Antibody variants against a KTSC domain-containing protein

The target is a KTSC domain-containing protein from an unclassified Mucilaginibacter: MPSTVIAHIGYDAETKKLTIVYVSGHTYVYHSVPETVYKDLKASRVKGRYLRFFVKDKYLFEKIASPVPIDTSPAT

The starting antibody Fv, with heavy chain (HC) and light chain (LC) each numbered sequentially: VH: QVQLVQSGAEVKKPGSSVKVSCEASGVIFSISNISWVRQAPGQGLEWMGGIEVSNGKTNYAQKFQGRVTITADGLTSTVYMELSRLRSEDTAVYFCARGLKASESSKYVLDIWGQGTMVTVSA VL: DIQMTQSPSSLSASVGDRVTITCRASQSISTSLNWYQQKPGKAPSLLIFSASKLQSGVPSRFSGSGSGTDFTLTISSLQPEDFATYYCQQNYSEPYTFGQGTKVEIK

Backbone model:
Amino acid sequence: MPSTVIAHIGYDAETKKLTIVYVSGHTYVYHSVPETVYKDLKASRVKGRYLRFFVKDKYLFEKIASPVPIDTSPAT
Amino acid sequence: QVQLVQSGAEVKKPGSSVKVSCEASGVIFSISNISWVRQAPGQGLEWMGGIEVSNGKTNYAQKFQGRVTITADGLTSTVYMELSRLRSEDTAVYFCARGLKASESSKYVLDIWGQGTMVTVSA
Amino acid sequence: DIQMTQSPSSLSASVGDRVTITCRASQSISTSLNWYQQKPGKAPSLLIFSASKLQSGVPSRFSGSGSGTDFTLTISSLQPEDFATYYCQQNYSEPYTFGQGTKVEIK
């Protein structure tokens, strides 16, 4: 499993897509996610645990490879 | 809204080829997985193969290896399936379907399907 | 290739009945088993993935169970719109293979 530290949570209510970007750079797009699940995830104090119990393995997803292959990454 | 729209019905002679298109909308095409599944009249479903659009990698059922070619065009968000050396038993409805994963290690689940394209092969 | 065998090939039932369809794989496929519904003249639609997980928008009267080689689709209270052919399909290894289908008719 890649890092489970979440860097960003996005949601598109029109398409019902939940996007999770991990600090590792891996991005997962979960499909057909109800807006209520997104709102509960955003409100959770333990977002990684919420994701594991209520999103992971419950919704079909695509995994996006690491962002931007072009570059060079600086040390940050 | 995710949608897969396929090209229209085709009538072909034995020995020829057919190329069916599947235009995807509402998806991130560059990371999509698209499969092709056919169904002969009155019969069940048969997976033919699929493509990972991101790297162009294809996988074909051995029954179709050497006769089927699946390609993708990122400019038009369209996947094509070409079946060559057609025979009458290739008469079927051909579906494209989008694949998503259920877990990190899983293969693909076909969640959204195109409307199907009837291909009739007759002398 | 992994062979998928459904039972029965067809069945007749009344509205409100509990309907059970079984699917057997020729080797263990863990929980990599999906169920599709197909109505005449239409594309298949996904009902259940990973043996037991209900796809979004699918009524809760549909449920799936099983792991390994033996799997079951259950419709707890058959409705008129459930007339269709149901297919199981393994996605454990390519080529993905389907059962032969089970046609559900109302008495």
């Amino acid at each position: 499993m890649p890092s489970t530290v979440i860097a960003h949570i996005g949601y598109d209510a029109e398409t019902k897509k939940l996007t999770i970007v991990y600090v590792s750079g891996h991005t997962y797009v979960y499909h057909s996610v109800p807006e209520t699940v997104y709102k509960d995830l955003k409100a959770s104090r333990v977002k990684g645990r919420y994701l594991r119990f209520f999103v992971k393995d419950k919704y079909l997803f695509e995994k996006i490879a690491s962002p931007v292959p072009i570059d060079t990454s600086p040390a940050t | 809204q995710v949608q897969l729209v396929q090209s229209g019905a085709e009538v072909k002679k034995p020995g020829s080829s057919v190329k069916v298109s599947c235009e995807a909308s509402g998806v991130i095409f560059s990371i999509s997985n698209i499969s092709w599944v056919r169904q002969a009249p009155g019969q069940g479903l048969e997976w033919m193969g699929g493509i990972e659009v991101s790297n162009g990698k294809t996988n074909y059922a051995q029954k179709f290896q050497g006769r089927v070619t699946i390609t993708a065009d990122g400019l038009t968000s369209t996947v094509y399936m070409e079946l060559s050396r057609l025979r009458s038993e290739d008469t079927a409805v051909y579906f494209c379907a989008r694949g998503l994963k259920a877990s990190e290690s899983s293969k693909y689940v076909l969640d959204i399907w195109g409307q199907g394209t009837m291909v009739t092969v007759s002398a | 290739d992994i062979q998928m065998t459904q039972s029965p090939s067809s069945l007749s039932a009344s509205v409100g009945d509990r309907v059970t369809i079984t699917c057997r794989a020729s080797q263990s496929i863990s929980t990599s088993l999906n169920w599709y519904q197909q109505k005449p003249g239409k594309a298949p639609s996904l009902l259940i993935f990973s043996a037991s997980k209900l796809q979004s928008g699918v009524p809760s009267r549909f449920s799936g169970s099983g792991s390994g080689t033996d799997f079951t689709l259950t419709i707890s209270s058959l409705q008129p719109e459930d007339f269709a052919t149901y297919y199981c399909q393994q996605n454990y290894s390519e080529p993905y293979t389907f059962g032969q289908g089970t046609k559900v008719e109302i008495k």

All structures and outcomes here are a model's predictions, plausible but untested by experiment.

1. What happens when L is swapped to F at HC position 100, in CDR-H3? The variant underperforms the starting design in silico. The ring meets the same target residues as leucine: H31, L60, F61 and E62. New contacts form elsewhere, including a salt bridge from HC R98 to target E62, so lost contacts do not explain the result. Leucine stays.

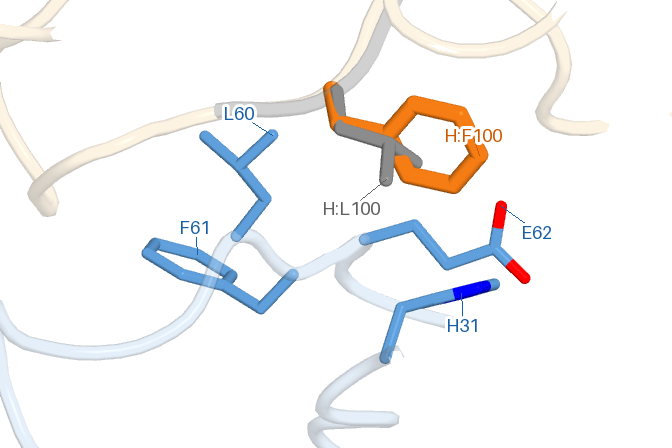
HC L to F at position 100 beside target H31, L60, F61 and E62, with the old side chain gray, the new one orange and target residues blue. In every panel, a dashed line is a polar contact in that particular model; the text goes by what most predictions agree on, which may be fewer bonds.

2. How does K to N at LC position 53, in CDR-L2, fare? It outperforms in silico, becoming the best design so far. Asparagine keeps lysine's hydrogen bond to the target D57 backbone without resting against that residue. LC F49 gains contact with target Y59, while HC G26 loses its backbone hydrogen bond to target K17. A short, neutral side chain may sit more comfortably near positively charged target K58.

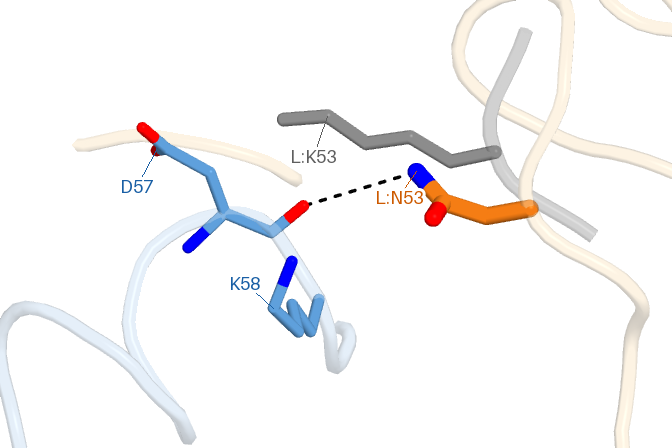
LC K to N at position 53, with target D57 and K58.

3. What does E to P at HC position 104, in CDR-H3, do? In silico, it underperforms the best design so far. Glutamate hydrogen-bonds to target Y28 and forms a salt bridge with target K63. Proline's side chain can do neither, and its contact with target F61 seems a poor substitute. Glutamate is retained.

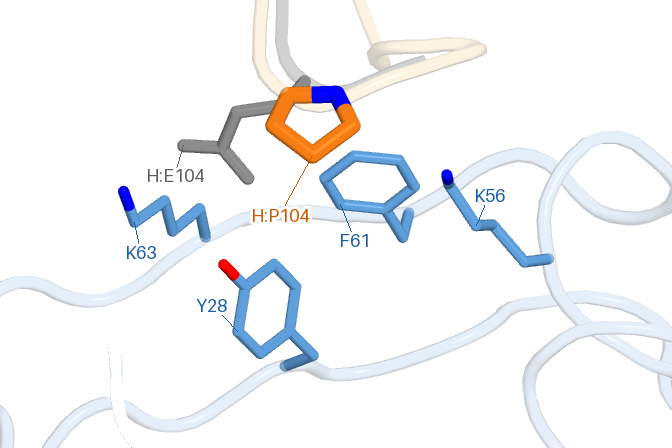
HC E to P at position 104, with target Y28, K56, F61 and K63.

4. How about F to I at LC position 49, in the framework? This variant underperforms in silico by a wide margin and is dropped. Phenylalanine lies across target K58, Y59 and L60, whereas isoleucine reaches only L60. The broad ring probably covers this target loop in a way that a smaller, branched side chain cannot.

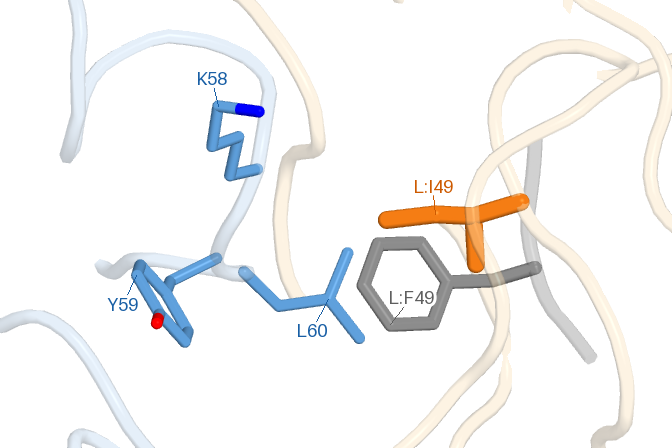
LC F to I at position 49, with target K58, Y59 and L60.

5. What follows from I to P at HC position 31, in CDR-H1? The variant performs about the same in silico, so isoleucine remains. It lies against target E62 and I64, while proline only grazes E62. Neighbors appear to compensate: HC F29 meets target I64 and HC S32 hydrogen-bonds to target E62, although LC F49 loses target Y59.

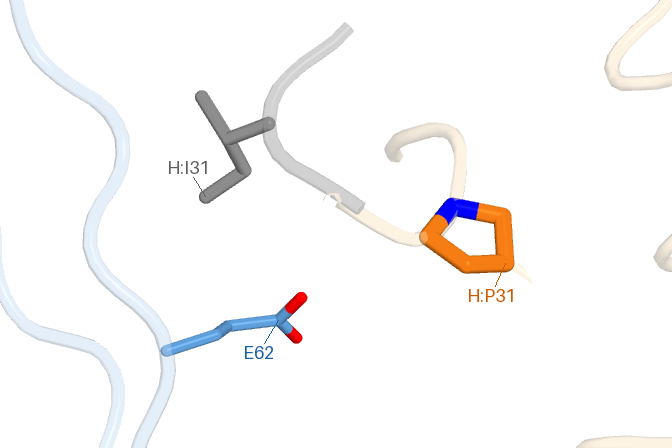
HC I to P at position 31 near target E62, with the old binder laid onto the new pose.

6. What is the effect of L to K at HC position 100? It badly underperforms in silico and is discarded. Leucine nestles among target H31, L60, F61 and E62, but with lysine the model cannot place the antibody reliably. Burying a charge in this partly hydrophobic patch may be costly. Since phenylalanine also fell short, shape likely matters as well.

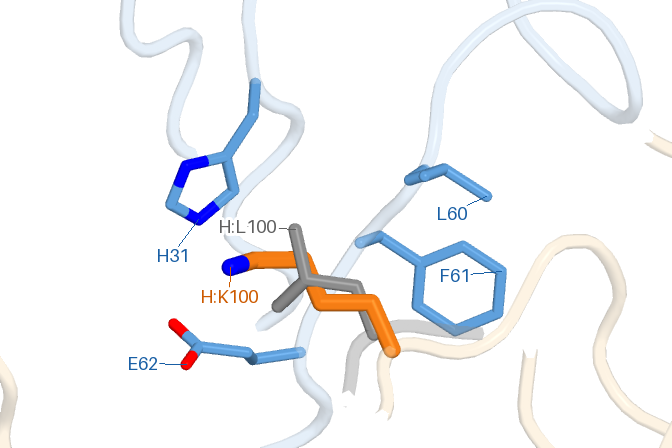
HC L to K at position 100, with target H31, L60, F61 and E62.

7. Where does S to N at LC position 56, in CDR-L2, lead? It comes out roughly level in silico and is not adopted. Serine only brushes target S32, and the longer asparagine settles against it. This extra contact between small polar residues seems to count for little.

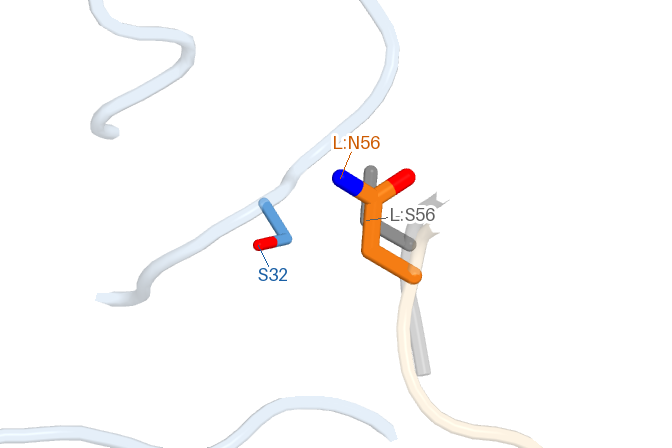
LC S to N at position 56, with target S32.

8. What comes of A to Y at HC position 102, in CDR-H3? The swap underperforms in silico, and alanine stays. Alanine skims target D57, Y59, L60 and F61, whereas tyrosine leans on L60. HC G26 regains its bond to target K17, but LC F49 loses target K58 and Y59, and LC N53 loses its bond to target D57. The ring may crowd the LC away from this loop.

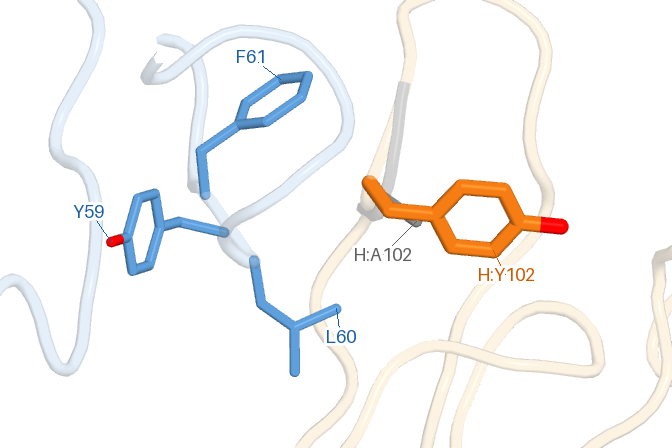
HC A to Y at position 102, with target Y59, L60 and F61.

9. How does K to Y at HC position 101, in CDR-H3, compare? This variant outperforms in silico and takes over as the best design so far. Tyrosine keeps both the backbone-to-backbone hydrogen bond and the contact with target F61, and it also reaches target K63, though LC F49 loses target Y59. The ring plausibly offers a broad surface to both strand residues while removing a positive charge near target K63.

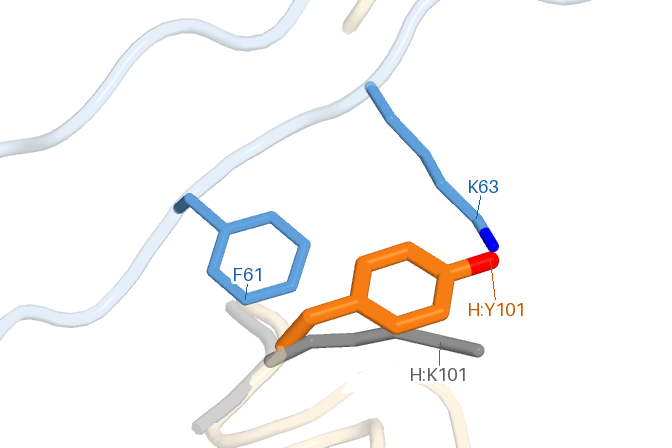
HC K to Y at position 101, with target F61 and K63.

10. What about A to F at HC position 102? It underperforms in silico and is set aside. Where alanine lightly touches target D57, L60 and F61, phenylalanine presses against D57, K58 and L60. LC F49 loses target K58, suggesting that the new ring competes with an existing contact.

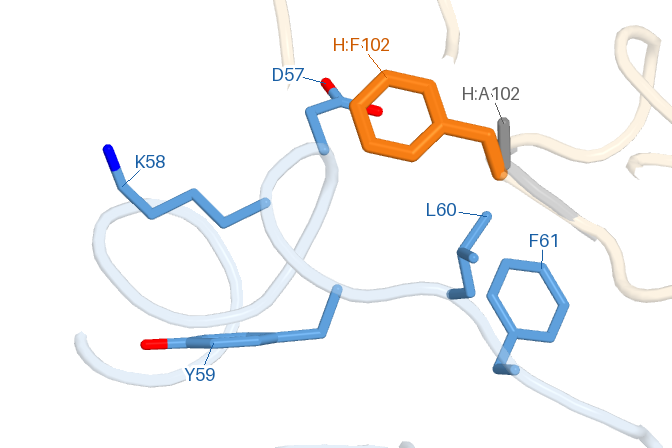
HC A to F at position 102, with target D57, K58, Y59, L60 and F61.

11. What happens with I to S at HC position 31 plus D to Y at HC position 111, in CDR-H3? Together they outperform in silico, and both enter the best design so far. Serine trades isoleucine's contacts with target E62 and I64 for a hydrogen bond to E62. Tyrosine rests on target H31, where aspartate had no lasting target contact. HC I28 now covers target I64, and HC R98 forms a salt bridge with target E62. Polar partners likely suit that carboxylate, but neither swap can be credited alone.

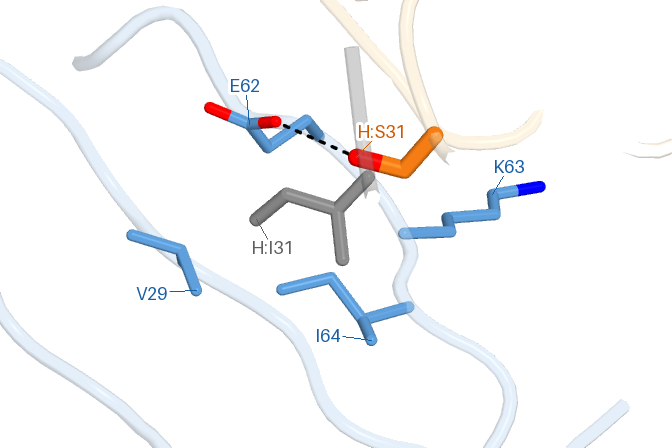
HC I to S at position 31, with target V29, E62, K63 and I64.

12. How do R to I at HC position 98, in CDR-H3, and E to P at HC position 104 fare together? The pair underperforms in silico and is not kept. Isoleucine gives up arginine's salt bridge to target E62. Proline loses glutamate's links to target Y28 and K63, instead touching F61 and hydrogen-bonding to K63 through its backbone. HC G26 gains a bond to target K17 and HC Y111 reaches target S32 and L60, apparently too little to offset the lost charge pairing.

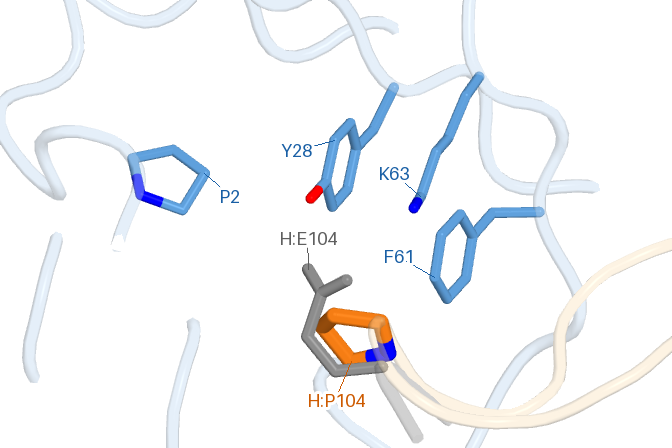
HC E to P at position 104, with target P2, Y28, F61 and K63.

13. And E to P at HC position 104 alone, in the current design? Underperformance in silico rules it out. Proline meets target K56 and F61, but the hydrogen bond to target Y28 and salt bridge to target K63 vanish, and LC F49 loses target K58. This swap is enough to cause a decline, leaving the separate effect of replacing HC R98 unknown.

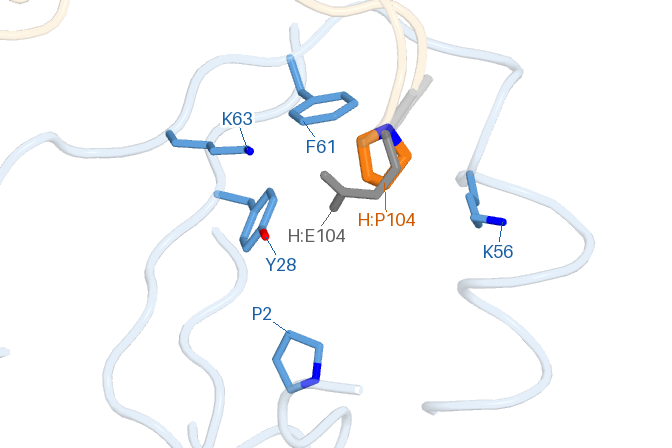
HC E to P at position 104, with target P2, Y28, K56, F61 and K63.

14. What does E to D at LC position 94, in CDR-L3, do? Performance in silico is essentially unchanged, and glutamate stays. Neither residue makes lasting contact with the target, so shortening the side chain while keeping its charge probably leaves the interface undisturbed.

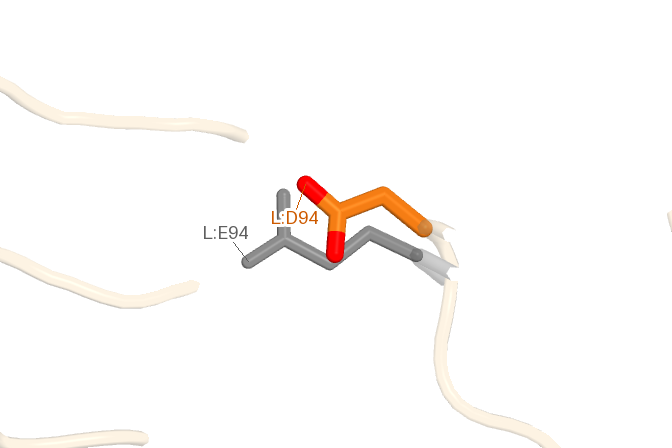
LC E to D at position 94, with no target residue close enough to be drawn.

15. What results from Y to R at HC position 111 with N to P at LC position 53? The combination heavily underperforms in silico, so neither is kept. Arginine lies against target L60 instead of tyrosine's partner, target H31. Proline has no hydrogen to donate to the target D57 backbone and only grazes that residue. Either loss could matter, and this variant cannot separate them.

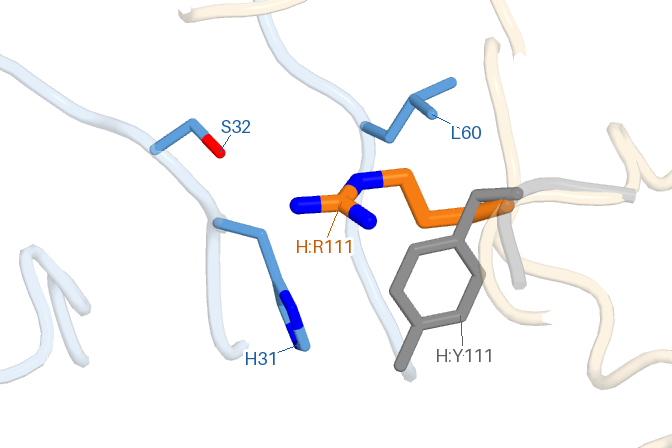
HC Y to R at position 111, with target H31, S32 and L60.

16. How does Y to S at HC position 101 turn out? In silico it underperforms sharply, and tyrosine is retained. The model finds no dependable binding arrangement for the variant. Serine could in principle keep the backbone bond to target F61, but it lacks the reach of lysine or tyrosine. A large side chain against F61 may help hold that pairing in place.

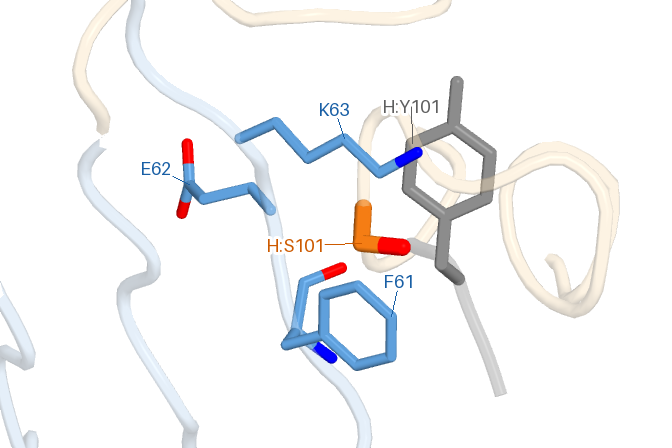
HC Y to S at position 101 near target F61, E62 and K63, with the variant laid onto the earlier design's pose.

17. What is the effect of A to V at HC position 102? The variant underperforms in silico and is dropped. Alanine skims target D57, Y59, L60 and F61, while valine brushes only the last two, and the antibody shifts. HC I28 leaves target I64, and HC E104 loses target Y28 and meets K56. As with the aromatic swaps, extra bulk here seems to disturb contacts elsewhere.

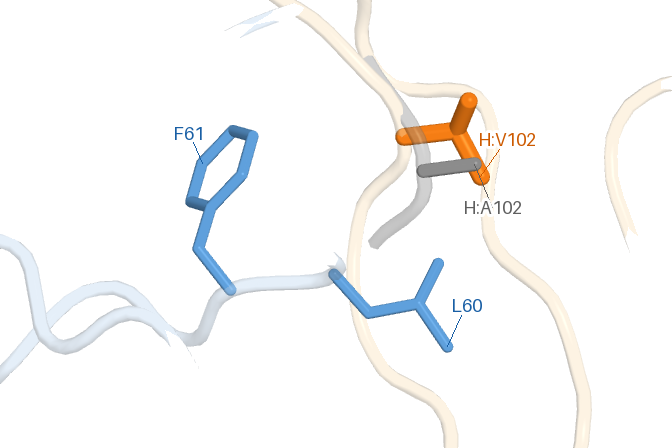
HC A to V at position 102, with target L60 and F61.

The best design overall is variant 11, which carries K to N at LC position 53 and, in the HC, I to S at position 31, K to Y at position 101 and D to Y at position 111. It far outperforms the starting design in silico, though its predicted interface is only moderately confident.

Its sequence is: VH: QVQLVQSGAEVKKPGSSVKVSCEASGVIFSSSNISWVRQAPGQGLEWMGGIEVSNGKTNYAQKFQGRVTITADGLTSTVYMELSRLRSEDTAVYFCARGLYASESSKYVLYIWGQGTMVTVSA VL: DIQMTQSPSSLSASVGDRVTITCRASQSISTSLNWYQQKPGKAPSLLIFSASNLQSGVPSRFSGSGSGTDFTLTISSLQPEDFATYYCQQNYSEPYTFGQGTKVEIK

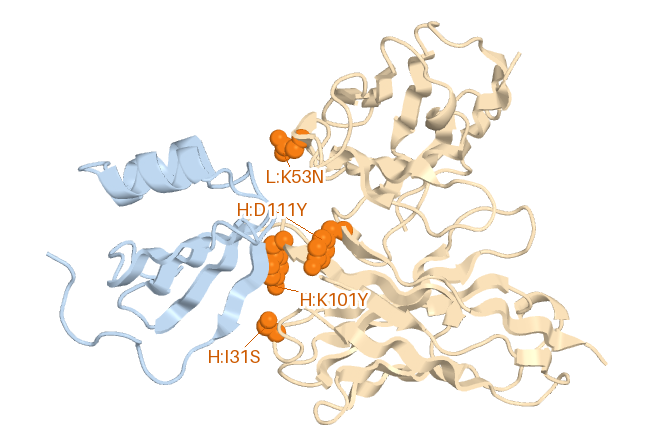
The whole final complex, with the target pale blue, the binder pale orange and side chains that differ from the start as orange spheres.

So what does this target want from a binder? The predictions favor a close fit along target residues D57 to I64. At the center, they prefer leucine at HC 100 against target H31, L60, F61 and E62, and tyrosine at HC 101 over target F61 and K63, with its backbone bonded to F61. On the target loop, they favor an aromatic ring at LC 49 over K58 and L60, and a short, neutral hydrogen-bond donor at LC 53 for the D57 backbone. HC 104 does best as glutamate, pairing with target Y28 and K63.

The best model also has HC S31 and HC R98 serving target E62, HC Y111 on target H31, and hydrophobic HC I28 and HC V109 on target I64 and L60 respectively, though their individual worth is not established. The predictions argue against enlarging alanine at HC 102, placing a ring or positive charge at HC 100, shrinking HC 101 or LC 49, and putting proline at HC 104.